The target was the DUF3253 domain-containing protein from Rhodospirillum rubrum.

Target sequence: MPRPLPEARLVRETILDLCRAKGGGKTLCPTDIAKALVREGEDWHPYLAPVRREAFALAKAGEIGVFRKGKPIDPGAAHGVIRLGLPVAAPAEAAEGGEAP

Starting minibinder sequence: PPEEESDDEEERRQIRDFFRWALRQIRRLARNGASRESIRYLRRVAREGFQQFGGAAAREEAEIARMIRRLEQ

Backbone model:
């Protein structure tokens, strides 16, 4: 049966560790994080909301990116399917700030 | 296929999967003798999990909440 939800610090550390292990240019879904937080055979569904919450906090702090359809999104407005990954350099700060199409 | 339509279909699938998971938990609690603590925990987890979908899962969330309330009685 369900056990108490993990502390926010553990969730954040797990997100960061898995995003770093995945490497730049790759993403994870929140399910991947939730599964890493549970013991083998334990139900990961209760961890989805804590994972999303902490992922949004990390993204707001600039430590990870939140993505939908391969594009970074504002974590405060995200609904439904998202993915998590290492932050990209301010996307297009160097390129789109220029005259690139 | 348009990625936007694929995302909508995937979202509906995730809503359905979460709803089915919640139903399984309700049935487990009903079968095994639900404690007050277990019911409260499931209610919180279900509410928070459905919130990830915004209003798209409002009907599913309401149904699960109703079923959980029946366990408390």
């Amino acid at each position: 049966m369900p056990r108490p939800l993990p502390e926010a610090r553990l969730v954040r550390e797990t997100i960061l560790d898995l995003c770093r292990a995945k490497g730049g240019g790759k993403t994870l879904c929140p399910t991947d994080i939730a599964k890493a937080l549970v013991r083998e055979g334990e139900d990961w569904h209760p961890y989805l909301a804590p994972v999303r919450r902490e992922a949004f906090a990390l993204a707001k702090a600039g430590e990870i990116g939140v993505f939908r359809k391969g594009k970074p999104i504002d974590p405060g407005a995200a609904h439904g399917v998202i993915r998590l990954g290492l932050p990209v350099a301010a996307p297009a700060e160097a390129a789109e700030g220029g005259e690139a199409p | 296929p348009p990625e936007e339509e694929s995302d909508d279909e995937e979202e509906r699938r995730q809503i359905r999967d979460f709803f089915r998971w919640a139903l399984r938990q309700i049935r487990r609690l009903a079968r095994n003798g639900a404690s007050r603590e277990s019911i409260r925990y499931l209610r919180r987890v279900a509410r928070e999990g459905f919130q990830q979908f915004g209003g798209a899962a409002a009907r599913e969330e309401a149904e699960i909440a109703r079923m959980i309330r029946r366990l408390e009685q």

All structures here were computed, and every binding effect is a prediction drawn from them, not a measurement.

## Trial 1: Y41V

For Y41V, predicted binding to the target was lower. Y41, on the binder's second helix, had rested against target P2, and with valine the binder could not be placed reliably. Aromatic rings stack well on proline, and valine probably lacked the reach to do the same job.

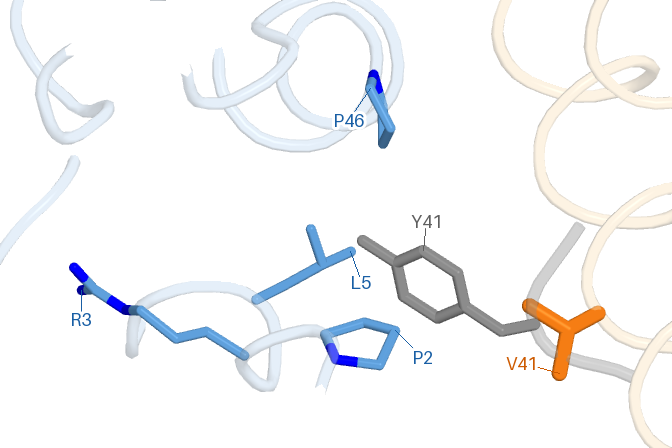
Y41V, with the old side chain in gray, the new one in orange, and target P2, R3, L5 and P46 in blue. Dashes in these pictures mark polar contacts in a single prediction; the text follows the consensus of the predictions, so the two can differ.

## Trial 2: V45N

V45N, within the binder's second helix, was predicted to disfavor binding. V45 had made a nonpolar contact with target P46, and the variant had no dependable bound arrangement. A proline ring offers an amide no hydrogen bond, which may have made asparagine a poor partner.

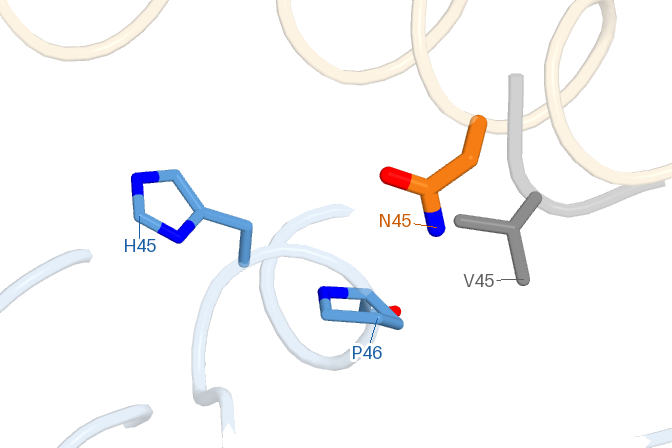
V45N beside target H45 and P46.

## Trial 3: E10A+Q14E

Given E10A+Q14E, binding was expected to diminish. On the binder's first helix, E10 had leaned on target V81, while Q14 only grazed it. The variant's placement was uncertain, and the shortening at position 10 could not be separated from the new charge at 14.

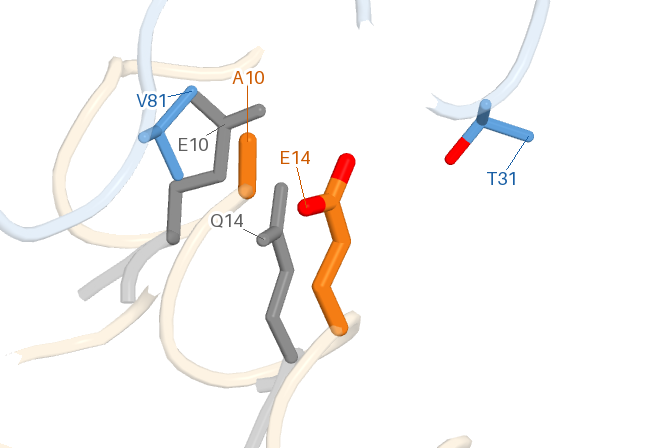
E10A+Q14E with target T31 and V81.

## Trial 4: W21H+R28M

The modeled interface for W21H+R28M was worse than that of the parent sequence. W21, on the binder's first helix, had covered target D43, H45 and P46 and hydrogen-bonded to D43 and H45. Binder R28 had no lasting contact. No convincing complex emerged, and the loss of tryptophan was the likelier cause, though this pair did not isolate it.

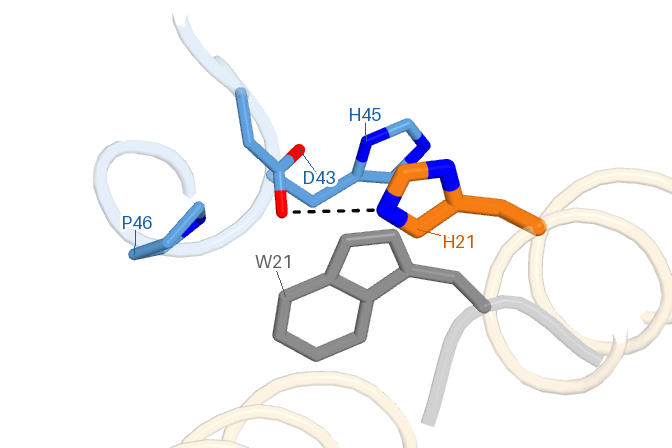
W21H with target D43, H45 and P46.

## Trial 5: V45A

V45A weakened predicted affinity for the target. Trimming the binder side chain that had met target P46 left the binding mode unresolved. Since both asparagine and alanine lost ground, the position seemed to need nonpolar bulk, more than a methyl group supplies.

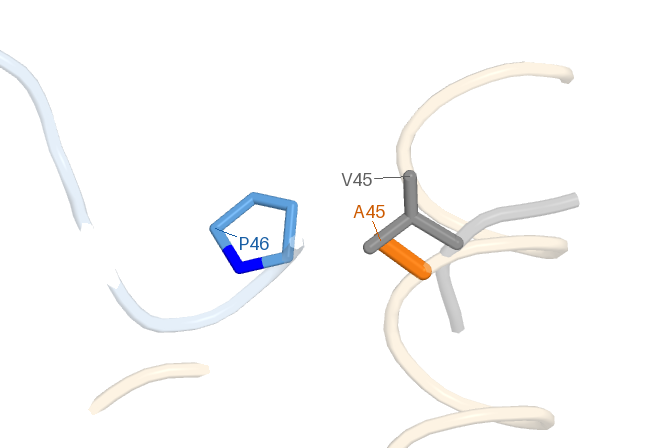
V45A next to target P46.

## Trial 6: W21H+Y41R

For W21H+Y41R, computed binding was lower. The binder gave up both its indole against target D43, H45 and P46 and its tyrosine ring against target P2, and no trustworthy pose remained. Either loss could have contributed.

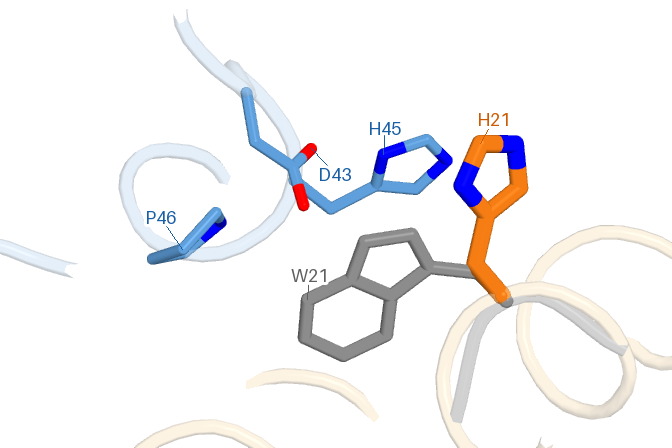
W21H, with the variant overlaid on the parent's pose, near target D43, H45 and P46.

## Trial 7: E4S

E4S, within the binder's N-terminal loop, had a roughly neutral influence on predicted binding. E4 had lain against target K69, which serine only brushed. That contact apparently mattered little, despite the opposite charges. The starting design remained the parent sequence.

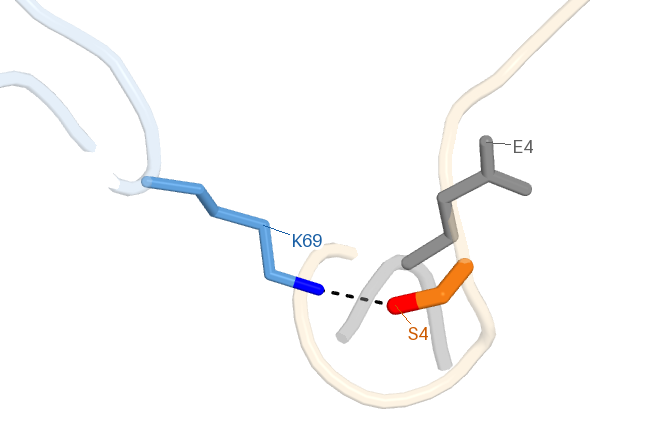
E4S beside target K69.

## Trial 8: E4G+Q52I

Given E4G+Q52I, binding was expected to improve, and the variant became the parent sequence. G4 lost the loop's contact with target K69. On the binder's second helix, I52 kept glutamine's packing against target R52 and its backbone-to-backbone hydrogen bond with target G80, and also reached target L48. Pairing isoleucine with leucine plausibly added hydrophobic burial, but neither substitution was tested alone.

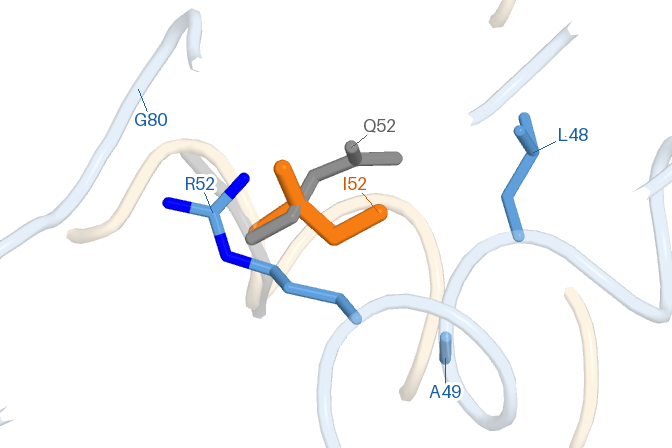
Q52I among target L48, A49, R52 and G80.

## Trial 9: E10Y

The predicted interface for E10Y was poorer than the parent's. Binder E10 had contacted target V81, whereas tyrosine settled against target C29. The ring may have been too bulky for the original site, and its new contact apparently did not compensate.

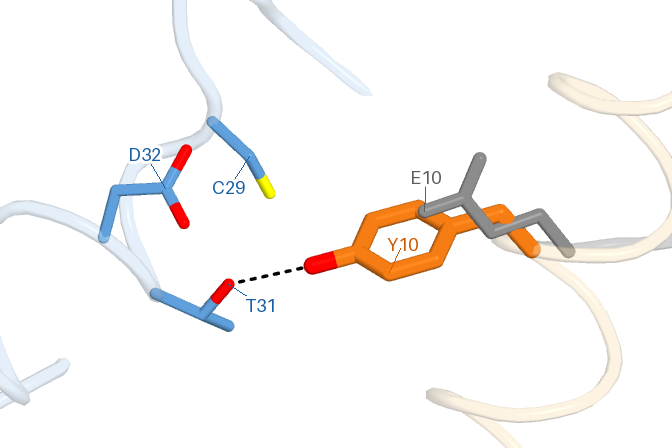
E10Y, with the old binder overlaid on the new pose, near target C29, T31 and D32.

## Trial 10: E10D+Y41W

E10D+Y41W reduced modeled affinity. The binder's shorter D10 scarcely reached target V81, while W41 held on to target P2 and added P46. Every substitution tried at position 10 had accompanied a decline, hinting that the V81 contact mattered, although tryptophan could have carried its own cost.

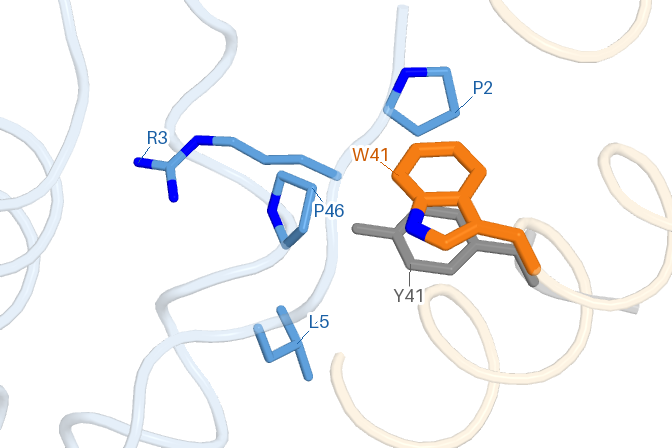
Y41W with target P2, R3, L5 and P46.

## Trial 11: E61A

For E61A, predicted binding held about steady. Neither side chain at this site on the binder's third helix engaged the target consistently, which fit the lack of effect. The substitution was not carried forward.

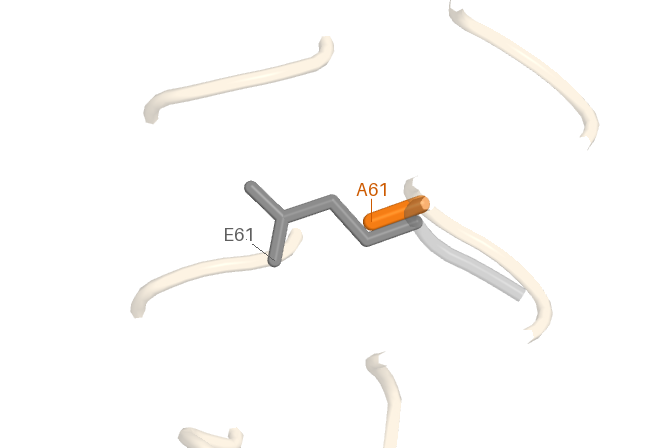
E61A, with no target residue close enough to draw.

## Trial 12: P2E+W21N

P2E+W21N was predicted to disfavor binding strongly. The binder's own P2, in its opening loop, had no stable target contact. W21 in this parent hydrogen-bonded to target D43 and lay across D43, H45 and P46. The variant could not be positioned with confidence, probably because asparagine was too small to replace the indole, though P2E could not be excluded.

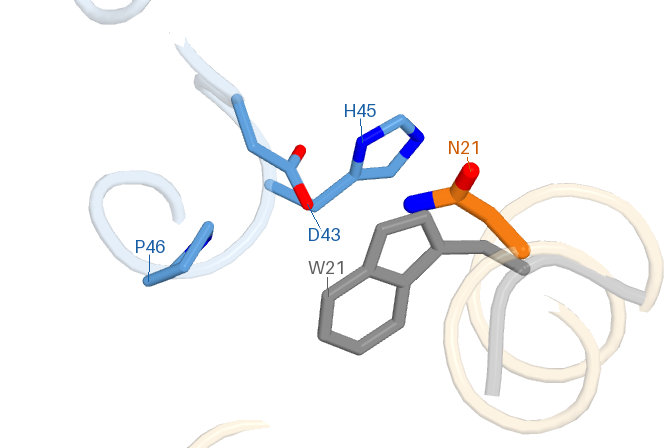
W21N, with the variant overlaid on the parent's pose, beside target D43, H45 and P46.

## Trial 13: W21H

Given W21H alone, binding was expected to fall sharply. No reliable complex was found, and this time the effect belonged to binder position 21. Histidine is aromatic and can donate a hydrogen bond, so the target patch of D43, H45 and P46 seemed to require tryptophan's broader surface or particular geometry.

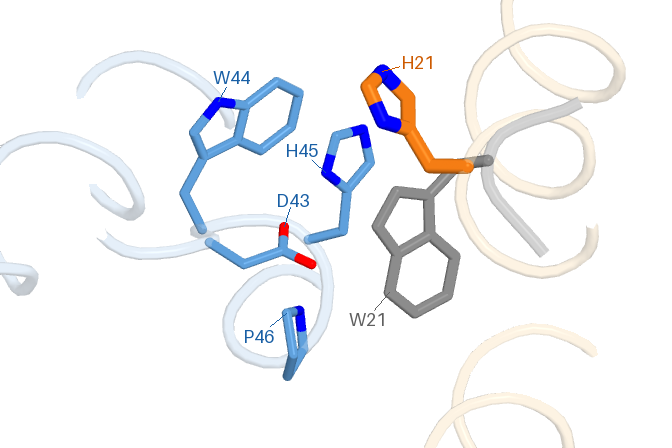
W21H, with the variant overlaid on the parent's pose, beside target D43, W44, H45 and P46.

## Trial 14: E48I

The computed interface for E48I was far worse than the parent's. E48, on the binder's second helix, had only skimmed target A49 and R53, yet the variant had no well-defined placement. Lost attraction to R53 was conceivable, but the contacts did not explain so large a drop.

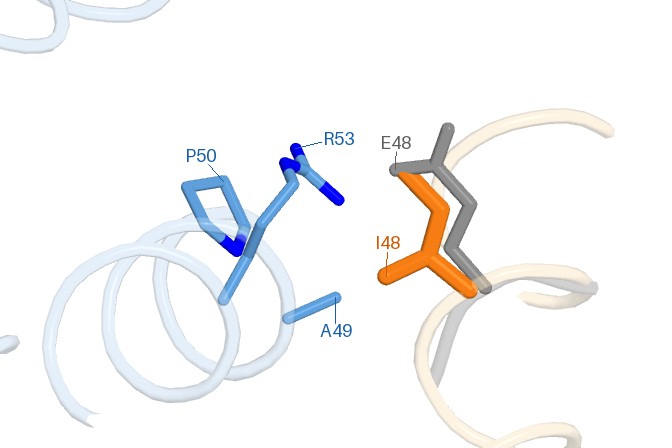
E48I, with the variant overlaid on the parent's pose, near target A49, P50 and R53.

## Trial 15: D7I

D7I greatly improved predicted affinity and joined the parent sequence. D7, on the binder's first helix, had formed a salt bridge with target R68 in the starting design, but by this stage contacted only K69. Isoleucine nestled against target R68, K69 and V81, probably suiting the valine and the aliphatic stems of the two basic residues. Elsewhere, binder Q51 gained a backbone hydrogen bond to target H79.

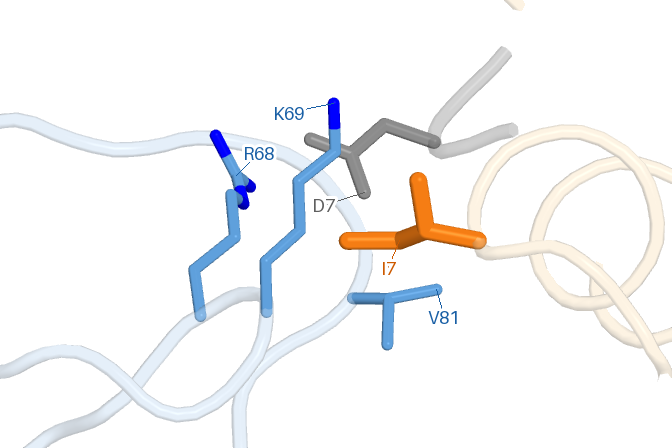
D7I with target R68, K69 and V81.

## Trial 16: I7D+Q51A

For I7D+Q51A, modeled binding was lower, so the parent kept I7 and Q51. The restored aspartate touched target R68 and K69 but not V81, and binder A51, on the second helix, lost the hydrogen bond to target H79. This agreed with a preference for isoleucine at position 7, while leaving the separate value of Q51 unknown.

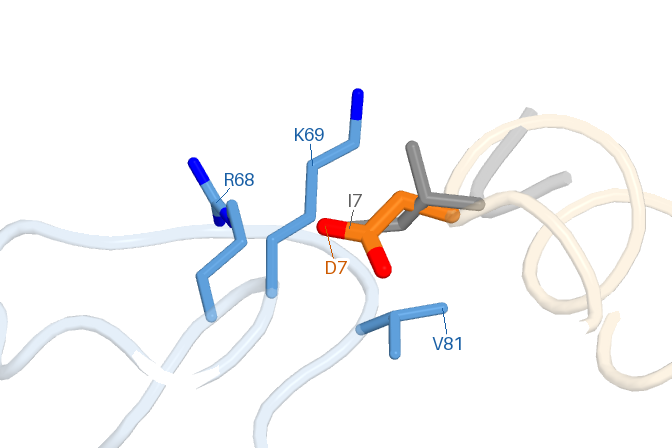
I7D with target R68, K69 and V81.

## Trial 17: F53Y

F53Y, within the binder's second helix, was predicted to favor binding and was retained. Phenylalanine had made only glancing contact with target H79 and G80, whereas tyrosine sat against G80. Glycine leaves its backbone accessible to a flat ring, and no new hydrogen bond appeared, so closer packing was a plausible explanation.

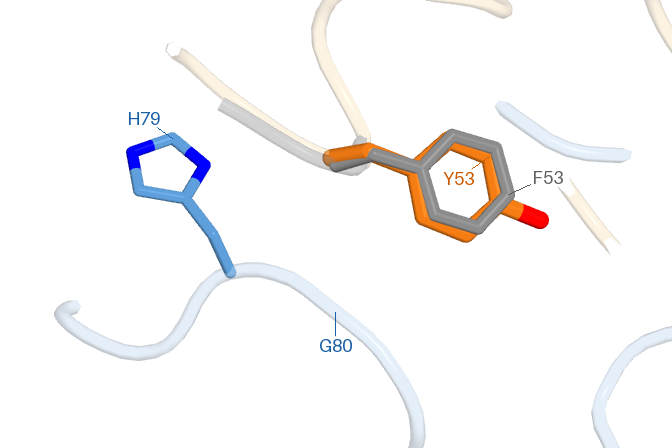
F53Y beside target H79 and G80.

## Final design

The best design carried E4G+D7I+Q52I+F53Y. Its predicted binding was far better than that of the starting design, and its interface was modeled with confidence.

Final sequence: PPEGESIDEEERRQIRDFFRWALRQIRRLARNGASRESIRYLRRVAREGFQIYGGAAAREEAEIARMIRRLEQ

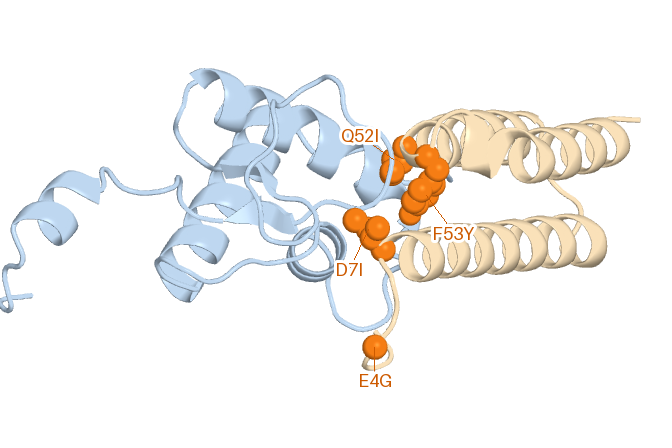
The whole final complex, with the target in pale blue, the binder in pale orange, and side chains that differ from the start as orange spheres.

## What the predictions favored

The predictions favored large rings and nonpolar side chains around target D43, H45 and P46. Binder W21 covered all three and hydrogen-bonded to D43, while V45 supplied branched bulk against P46. Binder Y41 presented a ring to target P2 and, in the final complex, hydrogen-bonded to the backbone of target R3. Binder F18 met target H45 and L48, and binder E37 met target P2, but neither position was varied.

Around target R68, K69 and V81, isoleucine was strongly preferred to aspartate at binder position 7, despite the nearby positive charges, and glutamate remained the best option tried at position 10. Along target H79 and G80, the favored binder had Q51 and I52 making backbone hydrogen bonds and Y53 packing closely. I52 also offered a hydrophobic surface to target L48 and R52, although its benefit was seen only together with E4G.

The predictions argued against smaller polar residues at binder position 21, valine at 41, alanine or asparagine at 45, and tyrosine at 10. E4S and E61A were tolerated, but sparse contact did not guarantee freedom to substitute, as E48I was among the costliest changes.